A tryptophan on a helix, flanked by acidic side chains and arginines, marks the binding site on this response regulator from Candidatus Binatus sp. The binder is a nanobody, numbered sequentially along its chain. Every structure and binding outcome here is computed, not measured.

Target sequence, possibly a single domain: MQSDPEREGPDILVVEDDEDAREALVALLQMKGYHAVPAGNGREALDYLDQASAPELIILDLWMPVMDGWQFRAEQARNPRLAHIPVIVVTALSDRADIDANEVIIKPVDVDRLLTKVDQYCRREPRP

Starting nanobody: QVQLAETGGGLVQPGGARTLSCAASESTKIIYVLGWYRQAPGKPRELVAEIYIRGSTKYGDSLKGRFTISRDNAANTVNLQMNNLAPEDTALYYCNAFRLKGGDYDEYWGQGTQVTVSS

Structure prediction before any mutation:
């Protein structure tokens, strides 16, 4: 029996301004079976979300040019379509207290801890 | 429950300056976004300025760099310095606070303070 062949939106939106870190994280998530999409700052992330179906999870860096993670989080929370999407923040220890997120992972990123949290929030289906 | 009280409105001559102040009933250190909006007669409410918890700012498109928002966490206030005022700046100015905690948000508004720029 064939189920719905399409998924709306990606599983994960990765918002990170460092190109190497962003590409590495996207590649890791895709290797684990998730559909992950990159964005280079908060503005790019919001532009993507305006044009695409919402992801199941956002992974968010805080210090970024153009629109930082604190600004992005405020805009997300103000938008009823986006407000409910879980957010994992990746940040330096000194900035932890000033952000509201579902999870906070302190740099340097522990890959096993990150993937455990991703599995908790993302409802991906197995690939055939 | 955050209560917001604006002060500093009144009549101003064209080209003049004025500072609006908004006192918050809770610590501004934990308020995620503080801001000012305005509404002129017959127009929708529009963003004037916002200041985020880490200090970054956002301004409305029409202000041309004449206004500056600042936050004084020791005094629990958010202030709007307005320079080179013109008749089109005549409006009711509202203080706004946006709290974000645990994925939930609350938004609070002041009663507003009138700024009138004479012609």

Each mutant is compared with the parent sequence, the best design up to that point. All mutations are in the binder.

## Mutant 1

With Glu50→Trp, Tyr52→Phe and Arg54→Tyr in CDR2, the binder is predicted to hold the target far less firmly. The original side chains form a salt bridge to target Arg78, a hydrogen bond to Glu75, and salt bridges to Asp95 and Asp98, respectively. No reliable complex emerges, so the cause cannot be assigned.

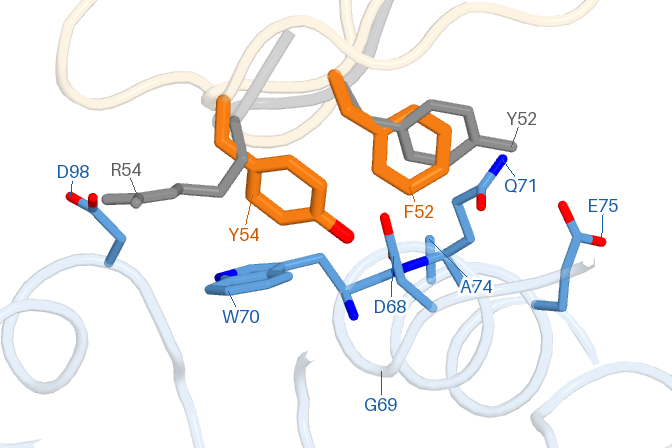
Arg54→Tyr and Tyr52→Phe overlaid on the parent pose near target Trp70, Glu75 and Asp98, with old side chains gray, new ones orange and target residues blue. These views use one predicted model apiece and draw its polar contacts as dashes; only those that persist from model to model count as bonds in the text.

## Mutant 2

Tyr32→Phe in CDR1 with Tyr105→Leu in CDR3 seems to diminish predicted affinity sharply. In the parent, Tyr32 hydrogen-bonds to the backbone of target Trp70, and Tyr105 rests against Ala77. The mutant loses a hydroxyl and a ring, but its placement is too uncertain to show which matters.

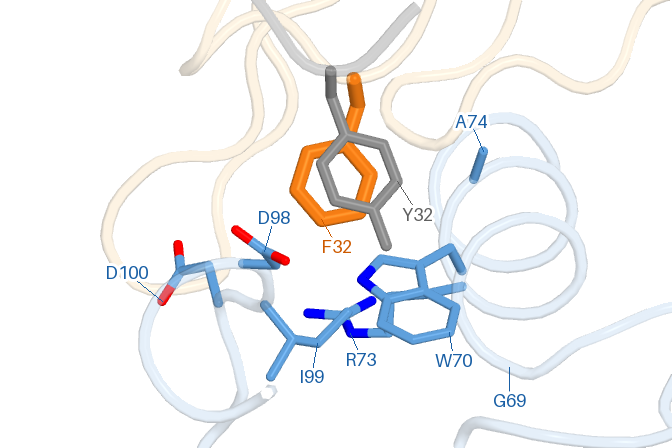
Tyr32→Phe beside target Trp70, Ala74 and Ile99.

## Mutant 3

The combined Ile31→Phe, Phe98→Leu and Leu100→Ile change is computed to hurt binding severely. Ile31 has no stable contact, whereas CDR3 residues Phe98 and Leu100 together cover target Arg73, Ala77, Arg78 and Asp100. Reshaping both may spoil that fit, although no dependable pose shows it.

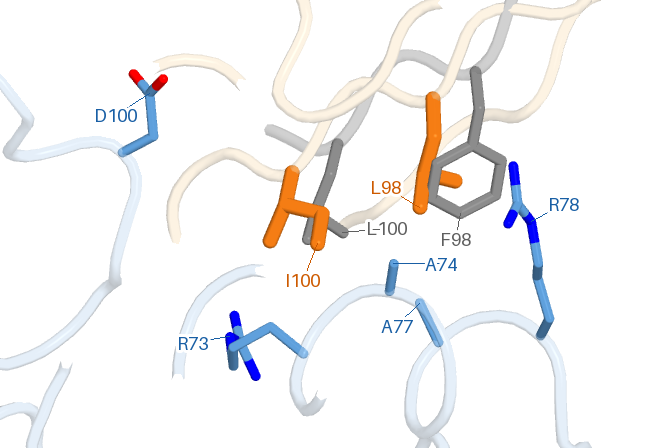
Leu100→Ile and Phe98→Leu near target Arg73, Ala77 and Arg78.

## Mutant 4

With just Ile31→Phe and Phe98→Leu, the modelled binder holds the target less firmly. Position 31 stays clear of the target, while Leu98 meets target Ala74 in place of Ala77 and Arg78. Hydrogen bonds from binder Tyr52 and Gly103 also disappear. Keeping Leu100 softens the loss seen in mutant 3.

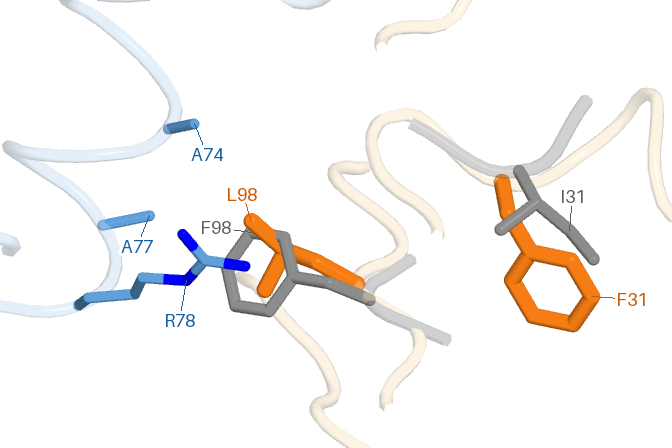
Phe98→Leu and Ile31→Phe, with target Ala74, Ala77 and Arg78.

## Mutant 5

Lys58→Arg, Phe98→Val and Lys101→Asn together seem to cut predicted affinity steeply. In the parent, Lys58 pairs with target Glu75, and Lys101 grazes Asp100. Valine may be too short to replace the Phe98 ring, but the complex is too poorly defined to tell.

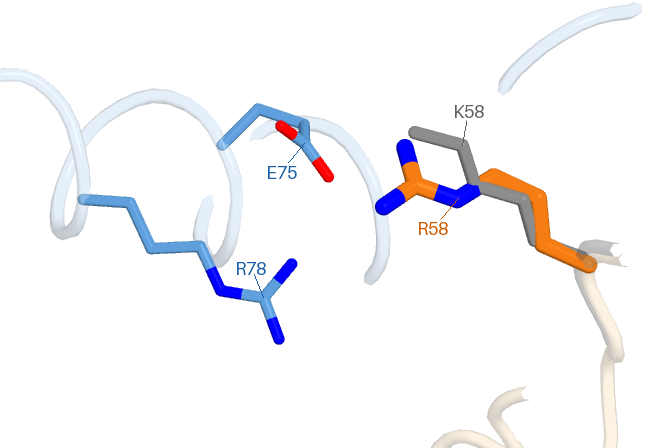
Lys58→Arg overlaid on the parent pose near target Glu75 and Arg78.

## Mutant 6

The Arg54→Gly change is predicted to help binding and is carried forward. Arg54 lies against target Trp70 and forms salt bridges with Asp95 and Asp98, while glycine only brushes Trp63 and Trp70. Binder Tyr52 gives up its Glu75 hydrogen bond and settles on Trp70, Tyr105 reaches Arg78, and Glu50 no longer sits close to the like-charged Glu75. Removing a long side chain may let the loop seat better.

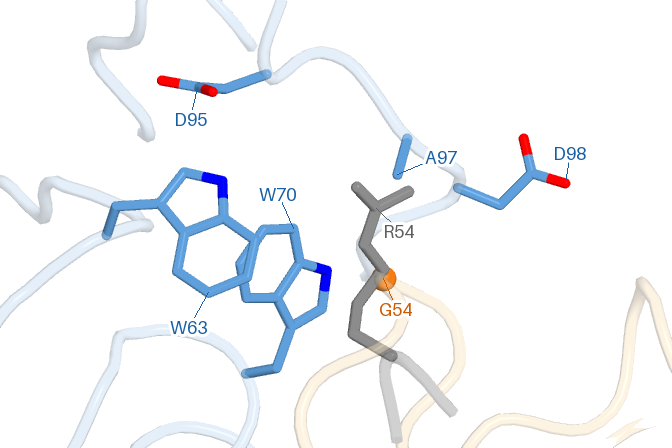
Arg54→Gly near target Trp63, Trp70, Asp95 and Asp98.

## Mutant 7

With Leu100→Ile alone, the binder is expected to hold the target much less firmly. Isoleucine keeps contact with target Ala77 and Asp100 but loses Arg73, which binder Tyr32 now touches. Binder Tyr105 also leaves Arg78. Branching nearer the backbone appears to fit poorly in this particular parent.

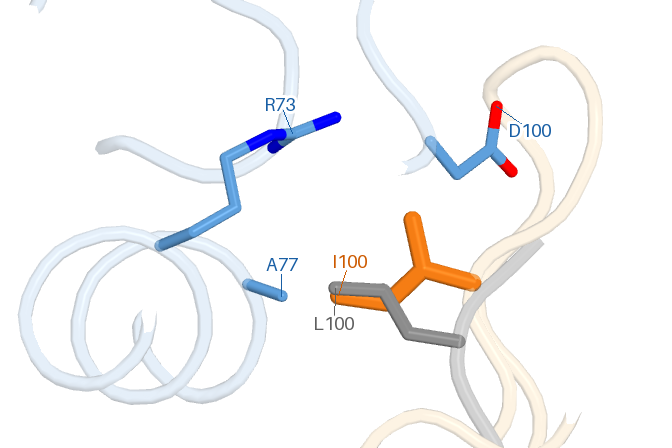
Leu100→Ile among target Arg73, Ala77 and Asp100.

## Mutant 8

Ile31→Leu with Tyr32→His seems to lower predicted affinity. Position 31 remains out of contact. His32 loses the tyrosine's hydrogen bond to target Trp70 and its packing against Trp70 and Ile99, only skimming Asp98 and Asp100. Binder Leu100 also slips off Ala77.

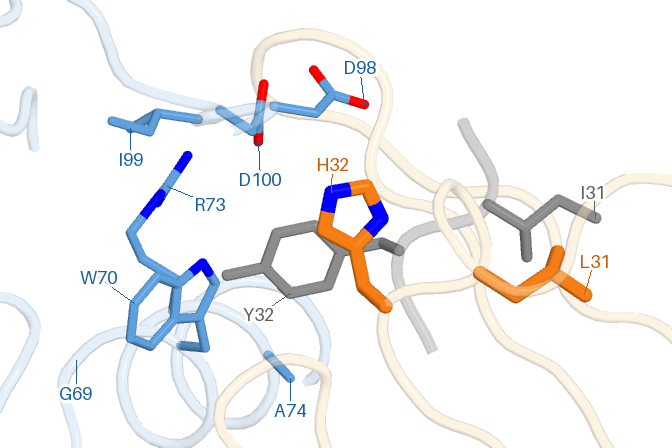
Tyr32→His and Ile31→Leu, with target Trp70, Asp98, Ile99 and Asp100.

## Mutant 9

The Ile30→Ser change is roughly neutral for modelled binding and is not retained. Neither side chain at this CDR1 position makes a lasting contact, which probably explains the tolerance.

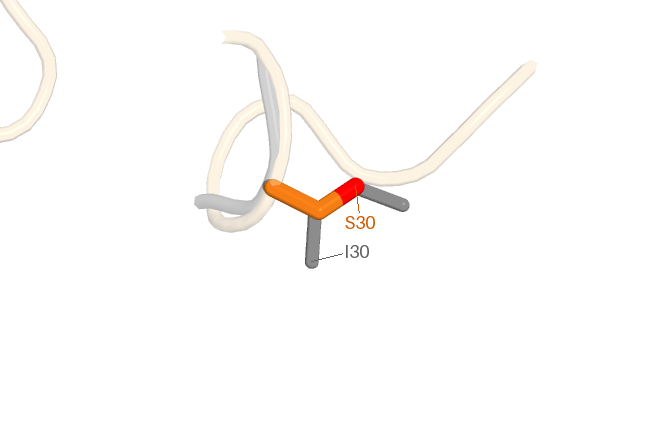
Ile30→Ser, with no target residue close enough to draw.

## Mutant 10

With Phe98→Ile, the binder is predicted to grip the target far less firmly. The phenyl ring lies across target Ala74 and Arg78, whereas isoleucine scarcely reaches Arg78. A flat ring probably suits the low alanine surface and the arginine's long side chain better than a short, branched group does.

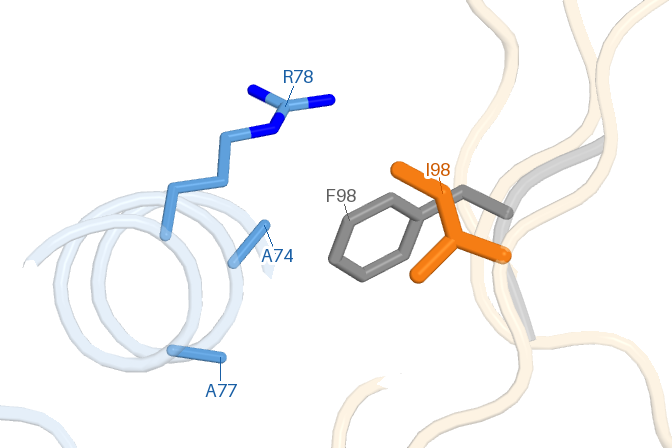
Phe98→Ile facing target Ala74, Ala77 and Arg78.

## Mutant 11

Ile53→Val with Phe98→Ile seems to diminish computed affinity greatly. Val53 preserves the CDR2 contact with target Asp98. Ile98 now meets Arg78 but still misses Ala74, and the backbone hydrogen bond to target Asp100 passes from binder Gly103 to Lys101. These adjustments do not make up for the missing ring.

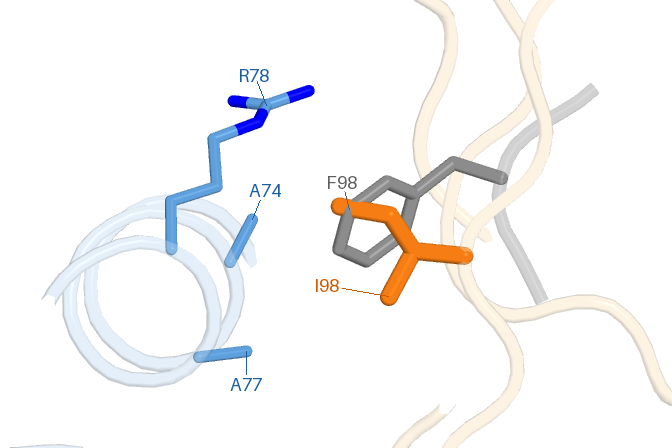
Phe98→Ile with target Ala74, Ala77 and Arg78.

## Mutant 12

The Tyr32→Phe and Ile53→Leu change is predicted to hurt binding. Leu53 still touches target Asp98. Phe32 adds packing against Arg73 and Ala74 but cannot hydrogen-bond to Trp70, and binder Tyr105 leaves Arg78. Broader packing at position 32 brings no net benefit here.

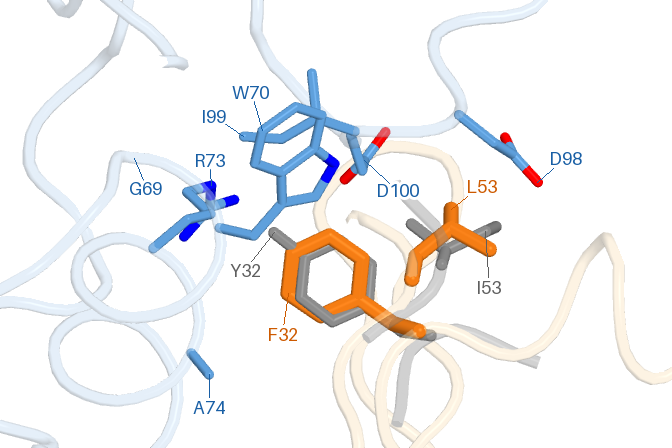
Tyr32→Phe and Ile53→Leu near target Trp70, Arg73, Ala74 and Asp98.

## Mutant 13

With Tyr32→Asp and Leu100→Ile, the binder is predicted to hold the target more firmly, and both mutations enter the parent sequence. Asp32 abandons the tyrosine's contacts with target Trp70 and Ile99, while Ile100 keeps all of leucine's partners: Arg73, Ala77 and Asp100. Binder Ile53 moves from target Asp98 to Trp70, and Gly103 loses its hydrogen bond.

The same isoleucine is strongly unfavorable in mutant 7, so its effect depends on position 32. Removing the ring may leave it room against Arg73, though the contacts do not fully explain the gain, and Asp32 is not tested alone.

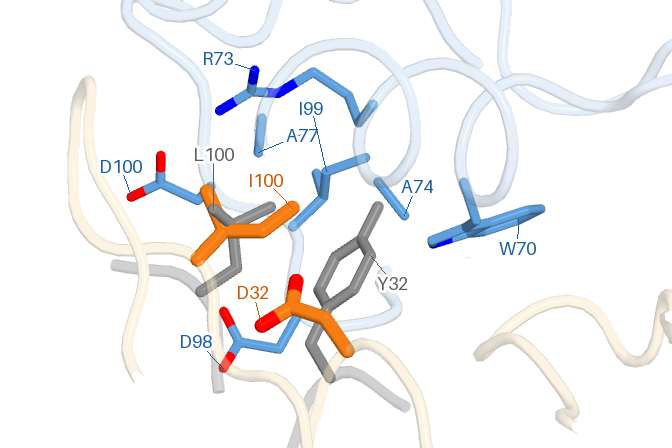
Leu100→Ile and Tyr32→Asp near target Trp70, Arg73, Ala77 and Asp100.

## Mutant 14

Ile30→Ser, Gly103→Thr and Tyr105→His together seem to enhance predicted affinity, and all are carried forward. Where Gly103 only skims target Ala83, Thr103 packs against His84, and the backbone of binder Gly102 gains a hydrogen bond to Arg73. Ser30 makes no stable contact, and His105, like the tyrosine, is peripheral. The new CDR3 contacts plausibly account for the gain, but no single mutation can be credited.

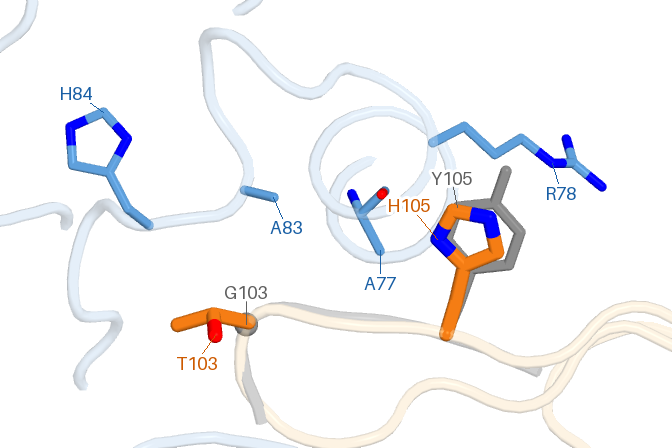
Gly103→Thr and Tyr105→His near target Ala77, Arg78, Ala83 and His84.

## Mutant 15

The Ile53→Pro and Glu107→Asp change is about neutral for computed binding and is not retained. Proline takes over the contact with target Trp70, suggesting that a compact nonpolar group suffices. Neither acid at CDR3 position 107 engages the target steadily.

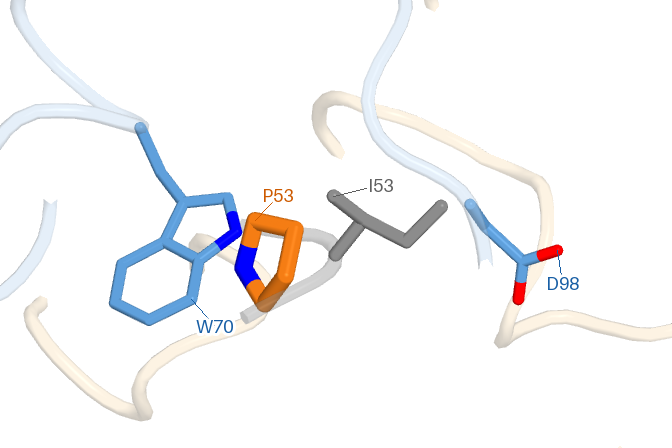
Ile53→Pro beside target Trp70 and Asp98.

## Mutant 16

With Lys29→Ser, Phe98→Leu and Glu107→Asp, the modelled binder holds the target less firmly. Ser29 loses a glancing CDR1 contact with target Asp98, and Asp107 stays clear. Leu98 keeps Arg78 but trades Ala77 for Ala74, which again points to the lost ring as a likely cause.

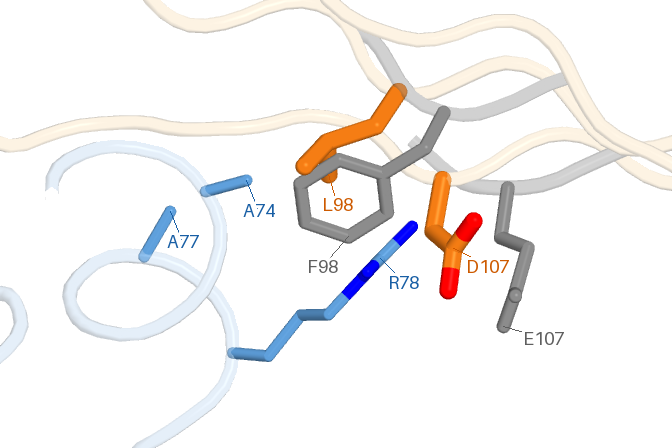
Phe98→Leu and Glu107→Asp near target Ala74, Ala77 and Arg78.

## Mutant 17

Phe98→Leu with Glu107→Asp seems to reduce predicted affinity. Leu98 again shifts from target Ala77 to Ala74, and binder Ile100 loses its packing against target Asp100, although binder Asn96 gains a hydrogen bond to Arg78. Since Lys29 is intact and Asp107 is tolerated in mutant 15, leucine is the probable liability.

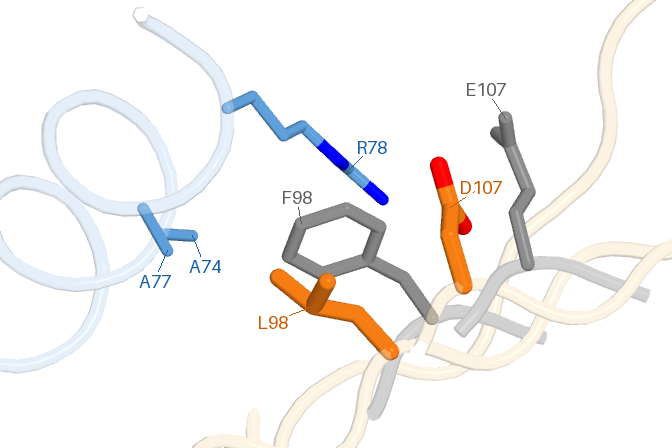
Phe98→Leu and Glu107→Asp with target Ala74, Ala77 and Arg78.

## Mutant 18

The Lys29→Arg, Glu50→Asp and Ser56→Thr change is expected to hurt binding. Arg29 still grazes target Asp98, and Asp50 keeps the Arg78 salt bridge. The hydrogen bond from position 56 switches from Asp68 to Gln71, while binder Tyr52 leaves Trp70 and bonds to Glu75. Despite the conservative chemistry, CDR2 may be pulled out of its preferred position.

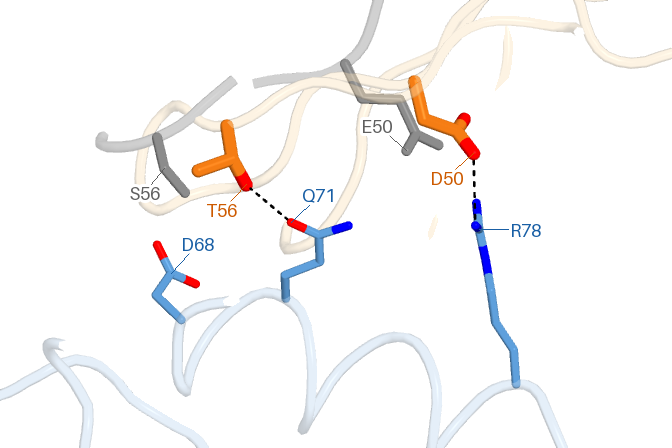
Ser56→Thr and Glu50→Asp near target Asp68, Gln71 and Arg78.

## Final design and site preferences

The best design is mutant 14, which carries Ile30→Ser, Tyr32→Asp, Arg54→Gly, Leu100→Ile, Gly103→Thr and Tyr105→His. It is predicted to bind far better than the starting nanobody, with a confidently modelled interface.

Final sequence: QVQLAETGGGLVQPGGARTLSCAASESTKSIDVLGWYRQAPGKPRELVAEIYIGGSTKYGDSLKGRFTISRDNAANTVNLQMNNLAPEDTALYYCNAFRIKGTDHDEYWGQGTQVTVSS

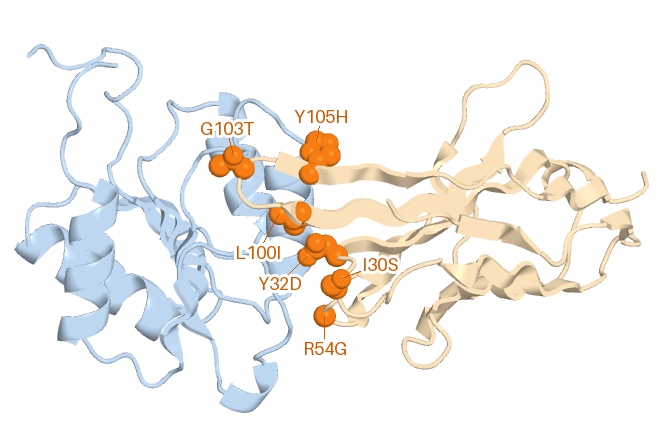
The final complex, with the target pale blue, the binder pale orange and side chains that differ from the start as orange spheres.

The predictions favor nonpolar packing along the target helix from Trp70 to Arg78, supported by polar contacts. In CDR2, Tyr52 covers target Trp70, Gln71 and Ala74, with isoleucine or proline at position 53 also against Trp70. Binder Glu50 pairs with Arg78, Ser56 hydrogen-bonds to Asp68, and glycine is preferred to arginine at position 54 despite the salt bridges forfeited.

In CDR3, the clearest preference is for phenylalanine at position 98, over target Ala77 and Arg78. Position 100 suits an aliphatic side chain that reaches target Arg73, Ala77 and Asp100. The Gly102 backbone bonds to Arg73 and Asp100, and Thr103 extends the interface to His84.

The predictions argue against aliphatic replacements for binder Phe98, all of which occur in weaker designs, and against Ile100 while Tyr32 remains. That isoleucine is favored only in combination with Asp32, so the two positions are best chosen together.